# Side-chain substitutions in a nanobody directed at PatD

The target is the heterocyst frequency control protein PatD from Oscillatoriales, or possibly one domain of it. The site is an almost entirely helical surface that combines nonpolar side chains with polar and charged ones. The binder is a 121-residue nanobody (VHH), numbered sequentially like the target rather than by an antibody scheme. None of these nanobodies has been made or assayed; all structures and binding effects are computed.

Target sequence: MLTKEFHKAIAQFRQSLEKLQKTMVSDQSDVNQMTEAFGEVQTVFESRIMQLCDSDSQLQLQSYITETHKQMRLLGLDLRFLKASRHSATTRERLASMRDRISILIGYSTVVLDKTID

Starting nanobody: EVQLVESGGGLVQPGGSLTLSCAASGFISEYVGIAWYRQAPGKKRELVAGITIEGETLYMDSVKGRFTISRDNAKNSVYLQMNSLRAEDTAVYYCARGPFVRGRLLPPLHWGQGTLVTVSS

Predicted structure:
């Protein structure tokens, strides 16, 4: 079963991802707003999610943490490449990759949040 | 804890039909899918079919036209209707829940216990 602490942490993480997703809805995405929102996502991941990964009683969560850590690293690279983009086609491709990766992260968090709280 | 409970497996002759059921709590958003996987002896577990709360479906090529996945949200259940069964459909069938994002079913996080389907004369 998912502990109350894990549930709160994952819910906070999903909420931060949803905030980041909102910065990318308009066709005039602001890279500064995206960077700030990503910073919040990264802080919640590192301070809440990764701090809870040491418990053996959370074996089903290990897959979630592993996949989420992988996607978080790749999302950071996407943002770095987006900030370096100089062409509209390249910018569009990187934004699409970022949106897809954020959707994946939200999907994994949503699957896990269906667990009953102790 | 999410519970996925499969039922409906059994022995059936080639050409026969069987309906698998999965009681699947937590079918709650467009980002989540329920899927059937199968694993034959000595083979890797493979995706058979998947469905979302909005009714988007996905099938492996070898079952298209023979298998139909459907859902009943009132009963929190997903069904796999299997028709024209062949010996190669013999496997343990698993219900699974994971992200279903932009037409892709990502590796599931939750698995049922499995139900055995044997197709034999």
């Amino acid at each position: 079963m998912l502990t109350k602490e894990f549930h709160k942490a994952i819910a906070q993480f999903r909420q931060s991802l949803e905030k980041l997703q909102k910065t990318m809805v308009s066709d005039q995405s602001d890279v500064n707003q995206m960077t700030e929102a990503f910073g919040e996502v990264q802080t919640v991941f590192e301070s809440r999610i990764m701090q809870l990964c040491d418990s053996d009683s959370q074996l089903q969560l290990q897959s979630y943490i592993t996949e989420t850590h992988k996607q978080m690293r790749l999302l950071g690279l996407d943002l770095r490449f987006l900030k370096a983009s100089r062409h509209s086609a390249t910018t569009r491709e990187r934004l699409a990759s970022m949106r897809d990766r954020i959707s994946i992260l939200i999907g994994y968090s949503t699957v896990v949040l269906d667990k009953t709280i102790d | 804890e999410v519970q996925l409970v499969e039922s409906g497996g059994g022995l059936v002759q080639p050409g026969g039909s069987l309906t698998l059921s999965c009681a699947a709590s937590g079918f709650i958003s467009e980002y989540v899918g329920i899927a059937w996987y199968r694993q034959a002896p000595g083979k890797k577990r493979e995706l058979v079919a998947g469905i979302t709360i909005e009714g988007e479906t996905l099938y492996m090529d070898s079952v298209k036209g023979r298998f139909t996945i459907s859902r009943d949200n009132a009963k929190n259940s997903v069904y796999l209707q299997m028709n024209s069964l062949r010996a190669e459909d013999t496997a343990v069938y698993y219900c699974a829940r994971g992200p279903f994002v932009r037409g892709r079913l990502l590796p599931p996080l939750h698995w049922g216990q499995g139900t055995l389907v044997t197709v034999s004369s």

Each round modifies the template, the best design so far, and is judged against it.

## Round 1: Ile28Leu and Arg97His

Together, Ile28Leu and Arg97His are predicted to destabilize the complex, and neither is kept. Ile28 in CDR1 only grazes target Asp114, whereas Arg97 in CDR3 forms a salt bridge with it and hydrogen-bonds to the backbone of target Val111. The variant has no reliable pose. Histidine, shorter and mostly uncharged, probably cannot replace arginine here, although the two effects are not separated.

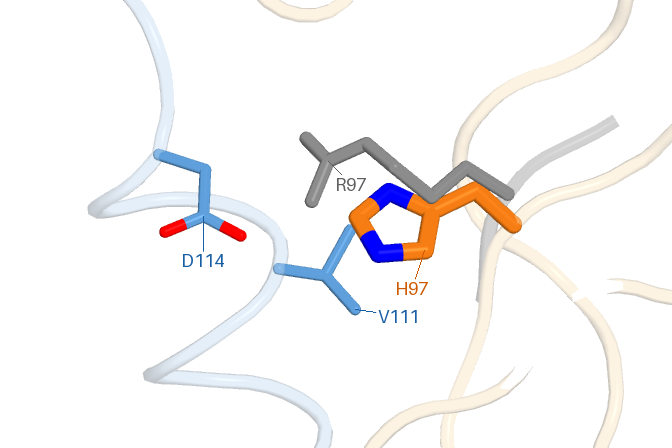
Arg97His beside target Val111 and Asp114, with the old side chain gray, the new one orange and target residues blue. In every panel, a dashed line is a polar contact in that particular model; the text goes by what most predictions agree on, which may be fewer bonds.

## Round 2: Tyr31Gln

Tyr31Gln underperforms in silico and is dropped. The CDR1 tyrosine lies against target Ser103, Ile106 and Gly107; with glutamine, the nanobody cannot be placed confidently. A flexible amide may cover this stretch of helix less well than a flat ring.

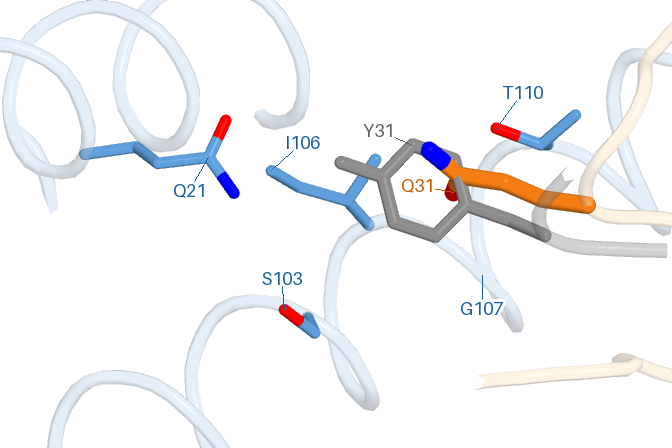
Tyr31Gln with target Gln21, Ser103, Ile106, Gly107 and Thr110.

## Round 3: Leu106Phe

Leu106Phe gives a better predicted binder, which becomes the template. The CDR3 leucine touches target Ile104 and Tyr108, while phenylalanine retains only Ile104. Target Val111 also loses its hydrogen bond from binder Arg97 and its packing with binder Leu109. The ring may suit the nonpolar surface, but these contact losses do not explain the gain.

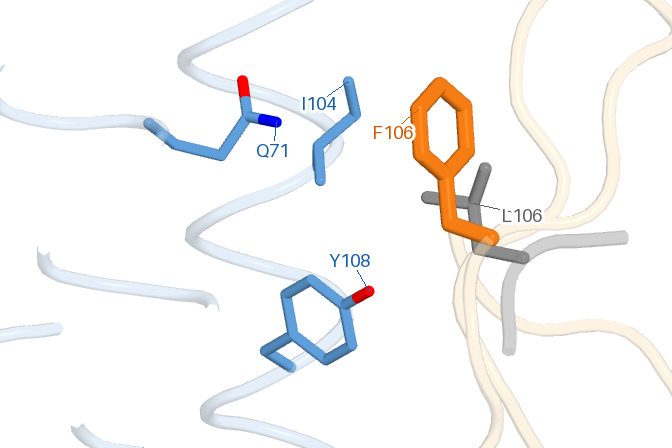
Leu106Phe with target Gln71, Ile104 and Tyr108.

## Round 4: Pro99Phe and Phe106Trp

Pro99Phe with Phe106Trp is predicted to be strongly deleterious, so the template stands. Binder Pro99 nestles against target Ile104, Gly107 and Tyr108, and binder Phe106 meets the same isoleucine. No dependable binding mode emerges for the variant. Enlarging both side chains may overcrowd this patch, though either could be responsible.

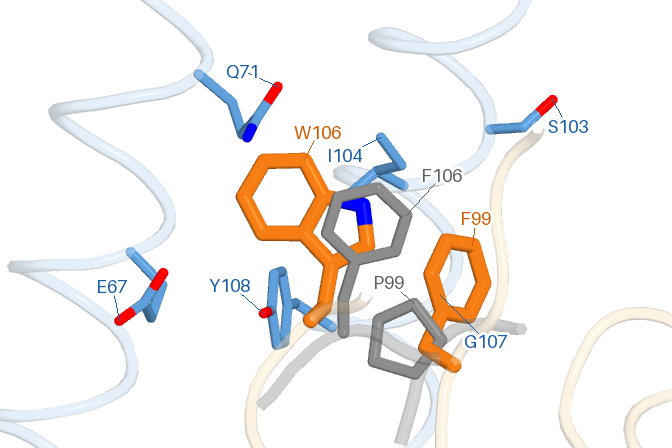
Pro99Phe and Phe106Trp, overlaid on the template pose, near target Ile104, Gly107 and Tyr108.

## Round 5: Pro107Gly

Pro107Gly yields a far poorer predicted binder and is discarded. This CDR3 proline rests on target Glu67, and its backbone hydrogen-bonds to target Tyr108. The glycine variant lacks a credible pose, perhaps because the ring both supplies packing and holds the backbone in position for that bond.

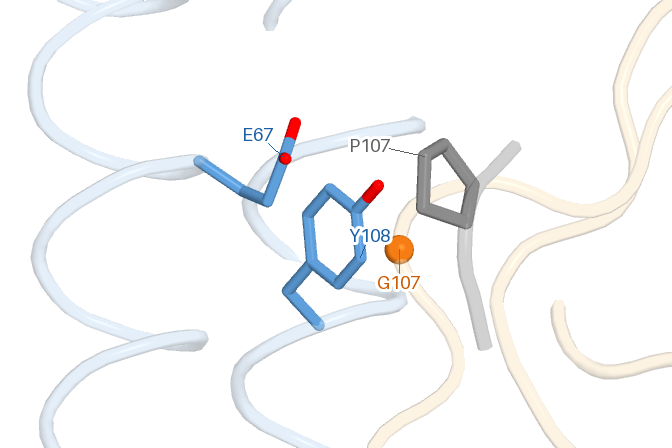
Pro107Gly, overlaid on the template pose, with target Glu67 and Tyr108.

## Round 6: Tyr31Asn and His110Asp

The pairing of Tyr31Asn and His110Asp is predicted to be neutral and is not adopted. In the template, Tyr31 hydrogen-bonds to target Gln21 and contacts Ser103 and Ile106; asparagine keeps only Ser103. Binder His110 touches target Val111 and Lys115, whereas aspartate forms a salt bridge with that lysine. Binder Val2 also loses contact with target Asp114. The new charge pair may offset the losses, but neither substitution is examined alone.

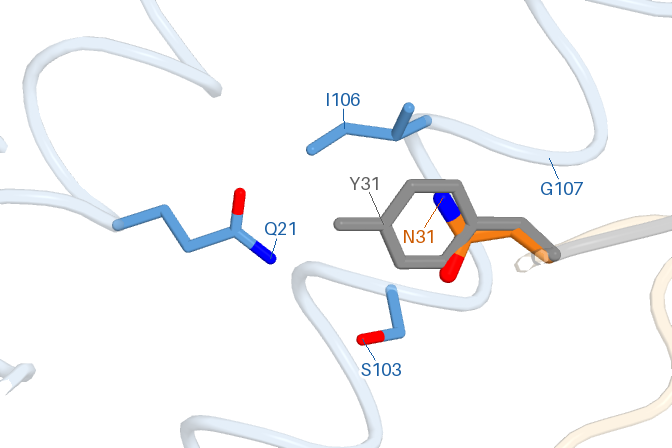
Tyr31Asn with target Gln21, Ser103, Ile106 and Gly107.

## Round 7: Leu109Ala

Leu109Ala is predicted to destabilize the complex severely, and leucine stays. This CDR3 residue sits against target Ser63, Tyr64 and Tyr108, with a backbone hydrogen bond to target Gln60. The alanine variant cannot be docked reliably. A methyl group is probably too small to fill the space beside the two tyrosines.

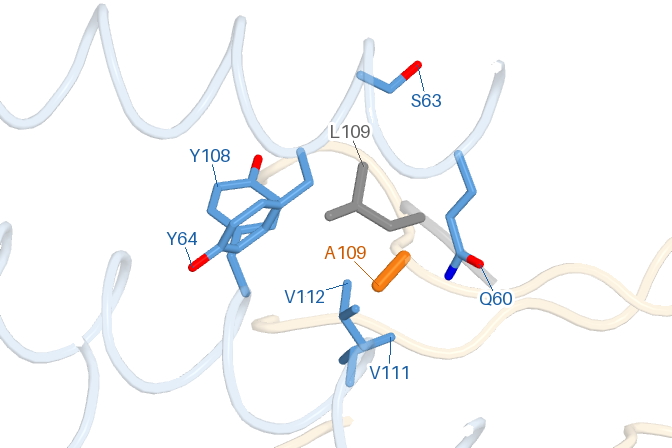
Leu109Ala, overlaid on the template pose, near target Gln60, Ser63, Tyr64 and Tyr108.

## Round 8: Pro107Lys and His110Glu

With Pro107Lys and His110Glu, the nanobody greatly underperforms in silico, leaving the template unchanged. Its placement becomes uncertain, whereas the template has proline against target Glu67 and Tyr108 and histidine against target Val111 and Lys115. Although the new charges could in principle complement the target's, losing the rigid proline may matter more, consistent with round 5.

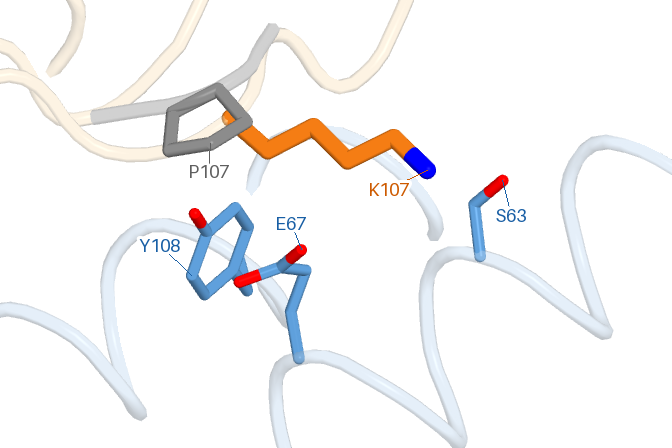
Pro107Lys, overlaid on the template pose, with target Ser63, Glu67 and Tyr108.

## Round 9: Glu56Thr and Phe106Met

Glu56Thr and Phe106Met are jointly predicted to stabilize the complex, and both enter the template. Position 56 in CDR2 makes no persistent target contact with either side chain. Methionine at 106 keeps the contact with target Ile104 and regains the one with Tyr108. Its flexible, nonpolar chain may adapt to both, though a contribution from Thr56 cannot be excluded.

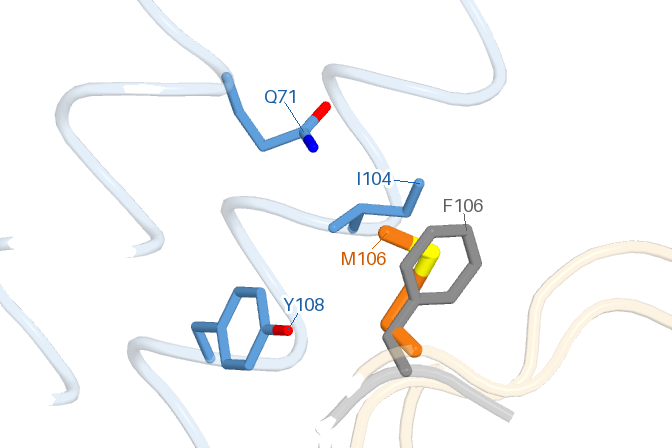
Phe106Met with target Gln71, Ile104 and Tyr108.

## Round 10: Val32Asn

Val32Asn is predicted to be highly deleterious and is rejected. The CDR1 valine covers target Gly107, Thr110 and Val111, of which asparagine reaches only Val111. Binder Tyr31 loses its hydrogen bond to target Gln21, and binder Pro99 leaves target Ile104, although binder residues 31, 109 and 110 gain other packing. A polar amide seems ill suited to this largely nonpolar patch.

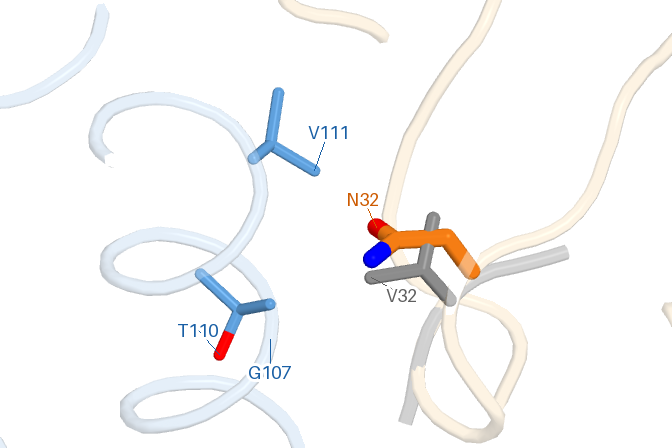
Val32Asn with target Gly107, Thr110 and Val111.

## Round 11: Tyr31Trp

Tyr31Trp makes a much poorer predicted binder, so tyrosine remains. Tryptophan still touches target Ile106 but gives up the Ser103 contact and the hydrogen bond to Gln21. The bulkier indole lacks tyrosine's hydroxyl, which suggests that aromatic character alone is insufficient here.

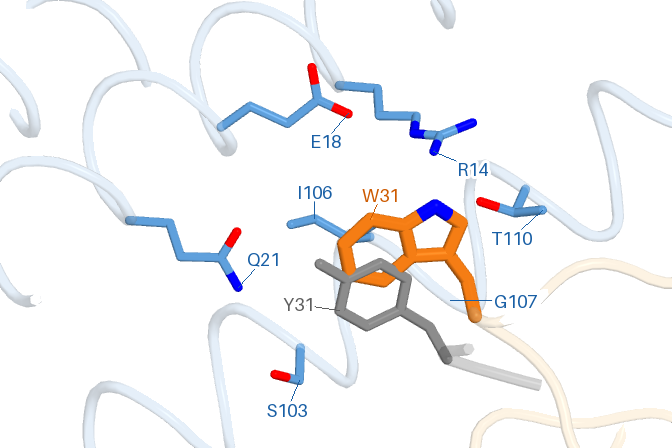
Tyr31Trp among target residues including Gln21, Ser103 and Ile106.

## Round 12: Thr52Ser and Leu105Phe

The variant carrying Thr52Ser and Leu105Phe outperforms the template in silico and replaces it. Neither position 52 in CDR2 nor position 105 in CDR3 engages the target consistently, before or after. The contacts therefore leave the gain unexplained; an indirect effect on loop shape is one possibility.

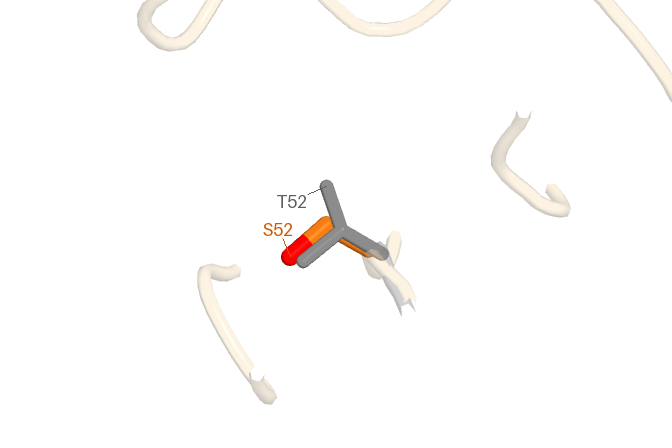
Thr52Ser, with no target residue near enough to be drawn.

## Round 13: Arg97Pro

Arg97Pro is predicted to destabilize the complex greatly and is not retained. The salt bridge to target Asp114 disappears, and proline makes no lasting contact. The pose shifts, separating binder Val2, Pro107 and His110 from target Asp114, Glu67 and Lys115, respectively. Both the lost charge and proline's backbone constraint may contribute.

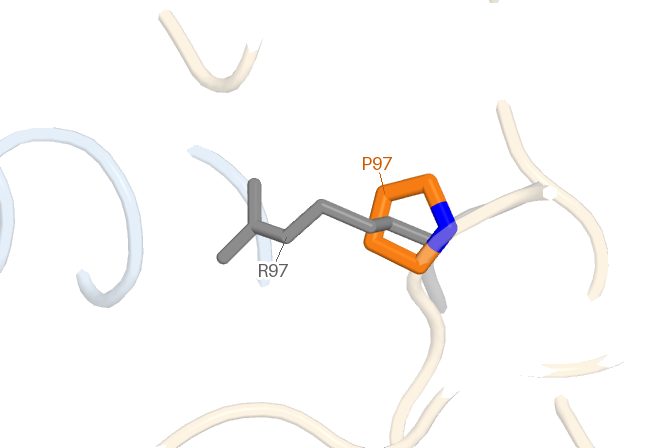
Arg97Pro, with the old binder overlaid on the new pose and no target residue near enough to be drawn.

## Round 14: Tyr31Phe and Pro107Phe

Combining Tyr31Phe with Pro107Phe produces a far poorer predicted binder, which is set aside. The first removes the hydroxyl available to target Gln21, and the second replaces the proline beside target Glu67 and Tyr108. No trustworthy pose results. Both positions are sensitive to single substitutions, so either may account for the decline.

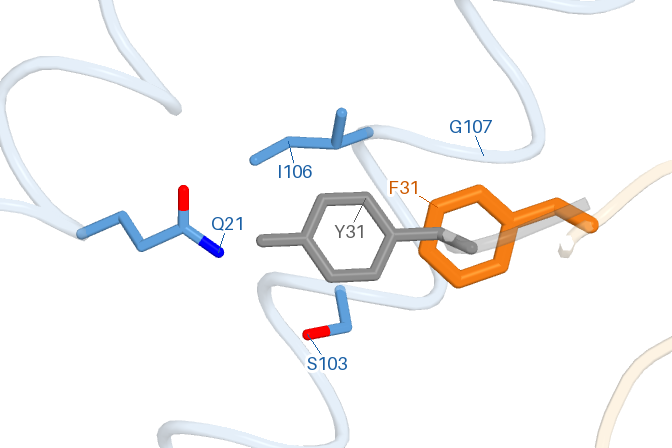
Tyr31Phe with target Gln21, Ser103, Ile106 and Gly107.

## Round 15: Ser29Thr and Leu109Tyr

Ser29Thr plus Leu109Tyr underperforms by a wide margin in silico, and the template is unchanged. Binder Ser29 only brushes target Thr110, and threonine has no stable contact. At binder position 109, tyrosine abandons target Ser63, Tyr64 and Tyr108 for Val111, Val112 and Lys115. This relocation, perhaps forced by the ring's size, is the likelier cause, though it is not isolated.

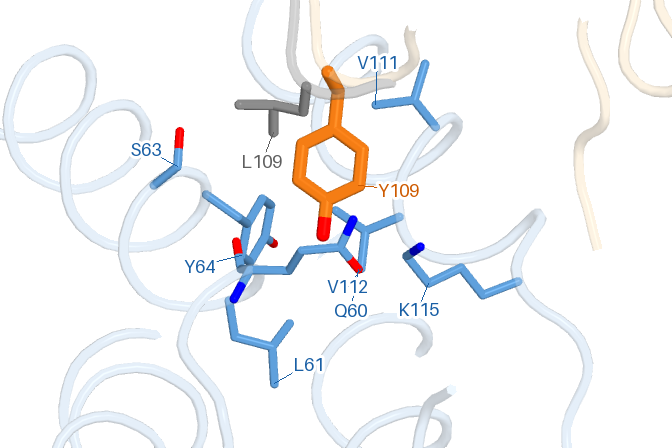
Leu109Tyr near target Ser63, Tyr64, Val111, Val112 and Lys115.

## Round 16: Ile28Arg

Ile28Arg is predicted to be strongly deleterious and is not carried forward. Ile28 has no regular target contact in the template, yet the variant cannot be positioned with confidence. Interface contacts offer no explanation; the isoleucine may instead support the fold of CDR1.

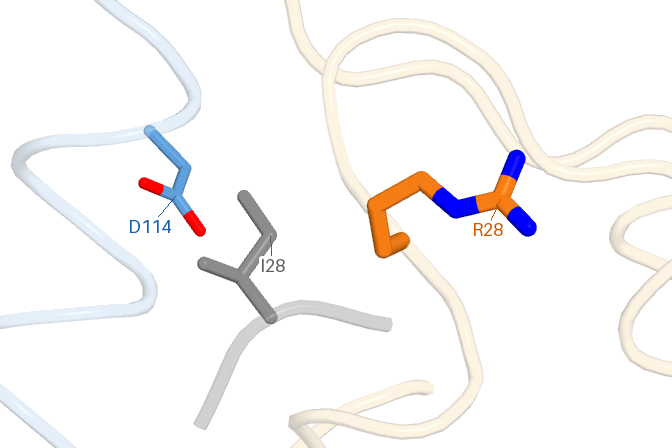
Ile28Arg, overlaid on the template pose, with target Asp114.

## Round 17: Pro99Trp and Pro107Met

Pro99Trp and Pro107Met together are predicted to destabilize the complex sharply, so both prolines stay. Binder Pro99 fits against target Ile104, Gly107 and Tyr108, while binder Pro107 engages target Glu67 and Tyr108. The variant has no well-defined pose. Added bulk, a looser CDR3 or both could be responsible.

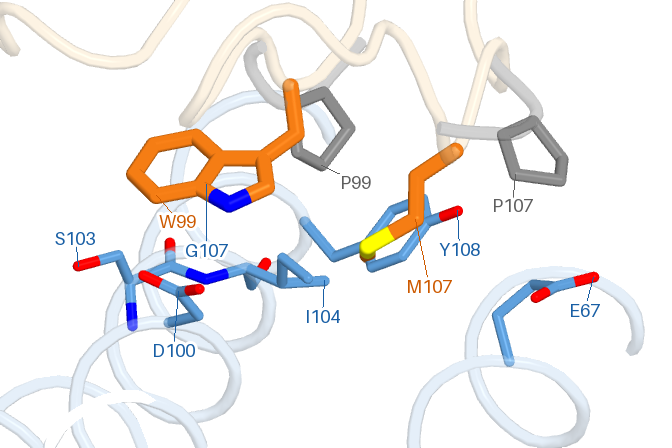
Pro99Trp and Pro107Met, overlaid on the template pose, near target Glu67, Ile104, Gly107 and Tyr108.

## The resulting design and the preferences of PatD

The best design is that of round 12, which differs from the start by Thr52Ser, Glu56Thr, Leu105Phe and Leu106Met. It is a far better predicted binder than the starting nanobody, although its interface is modelled with only moderate confidence.

Final nanobody: EVQLVESGGGLVQPGGSLTLSCAASGFISEYVGIAWYRQAPGKKRELVAGISIEGTTLYMDSVKGRFTISRDNAKNSVYLQMNSLRAEDTAVYYCARGPFVRGRFMPPLHWGQGTLVTVSS

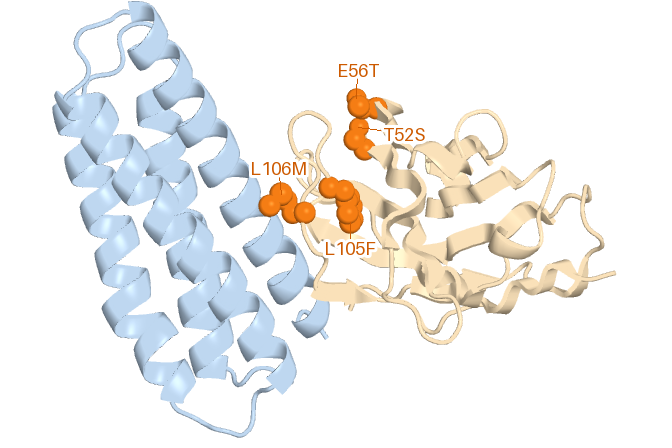
The final complex, with the target pale blue, the binder pale orange and side chains that differ from the start as orange spheres.

The predictions favor a closely fitted nonpolar CDR3 around target Ile104 and Tyr108: proline at binder positions 99 and 107, leucine at 109 and a hydrophobic residue at 106. There, phenylalanine ranks above leucine, and methionine, accompanied by Thr56, ranks higher still. In CDR1 they favor valine at 32 and tyrosine at 31, which combines packing with a hydrogen bond to target Gln21.

Binder Arg97 and Arg102 pair with target Asp114 and Asp100, respectively, while binder Val2, Val101 and His110 add packing. Positions 2, 101 and 102 are never varied, so their preferences remain open. The predictions disfavor replacing Arg97 or the interface prolines, shrinking or probably enlarging Leu109, and placing asparagine at 32, glutamine or tryptophan at 31, or arginine at 28.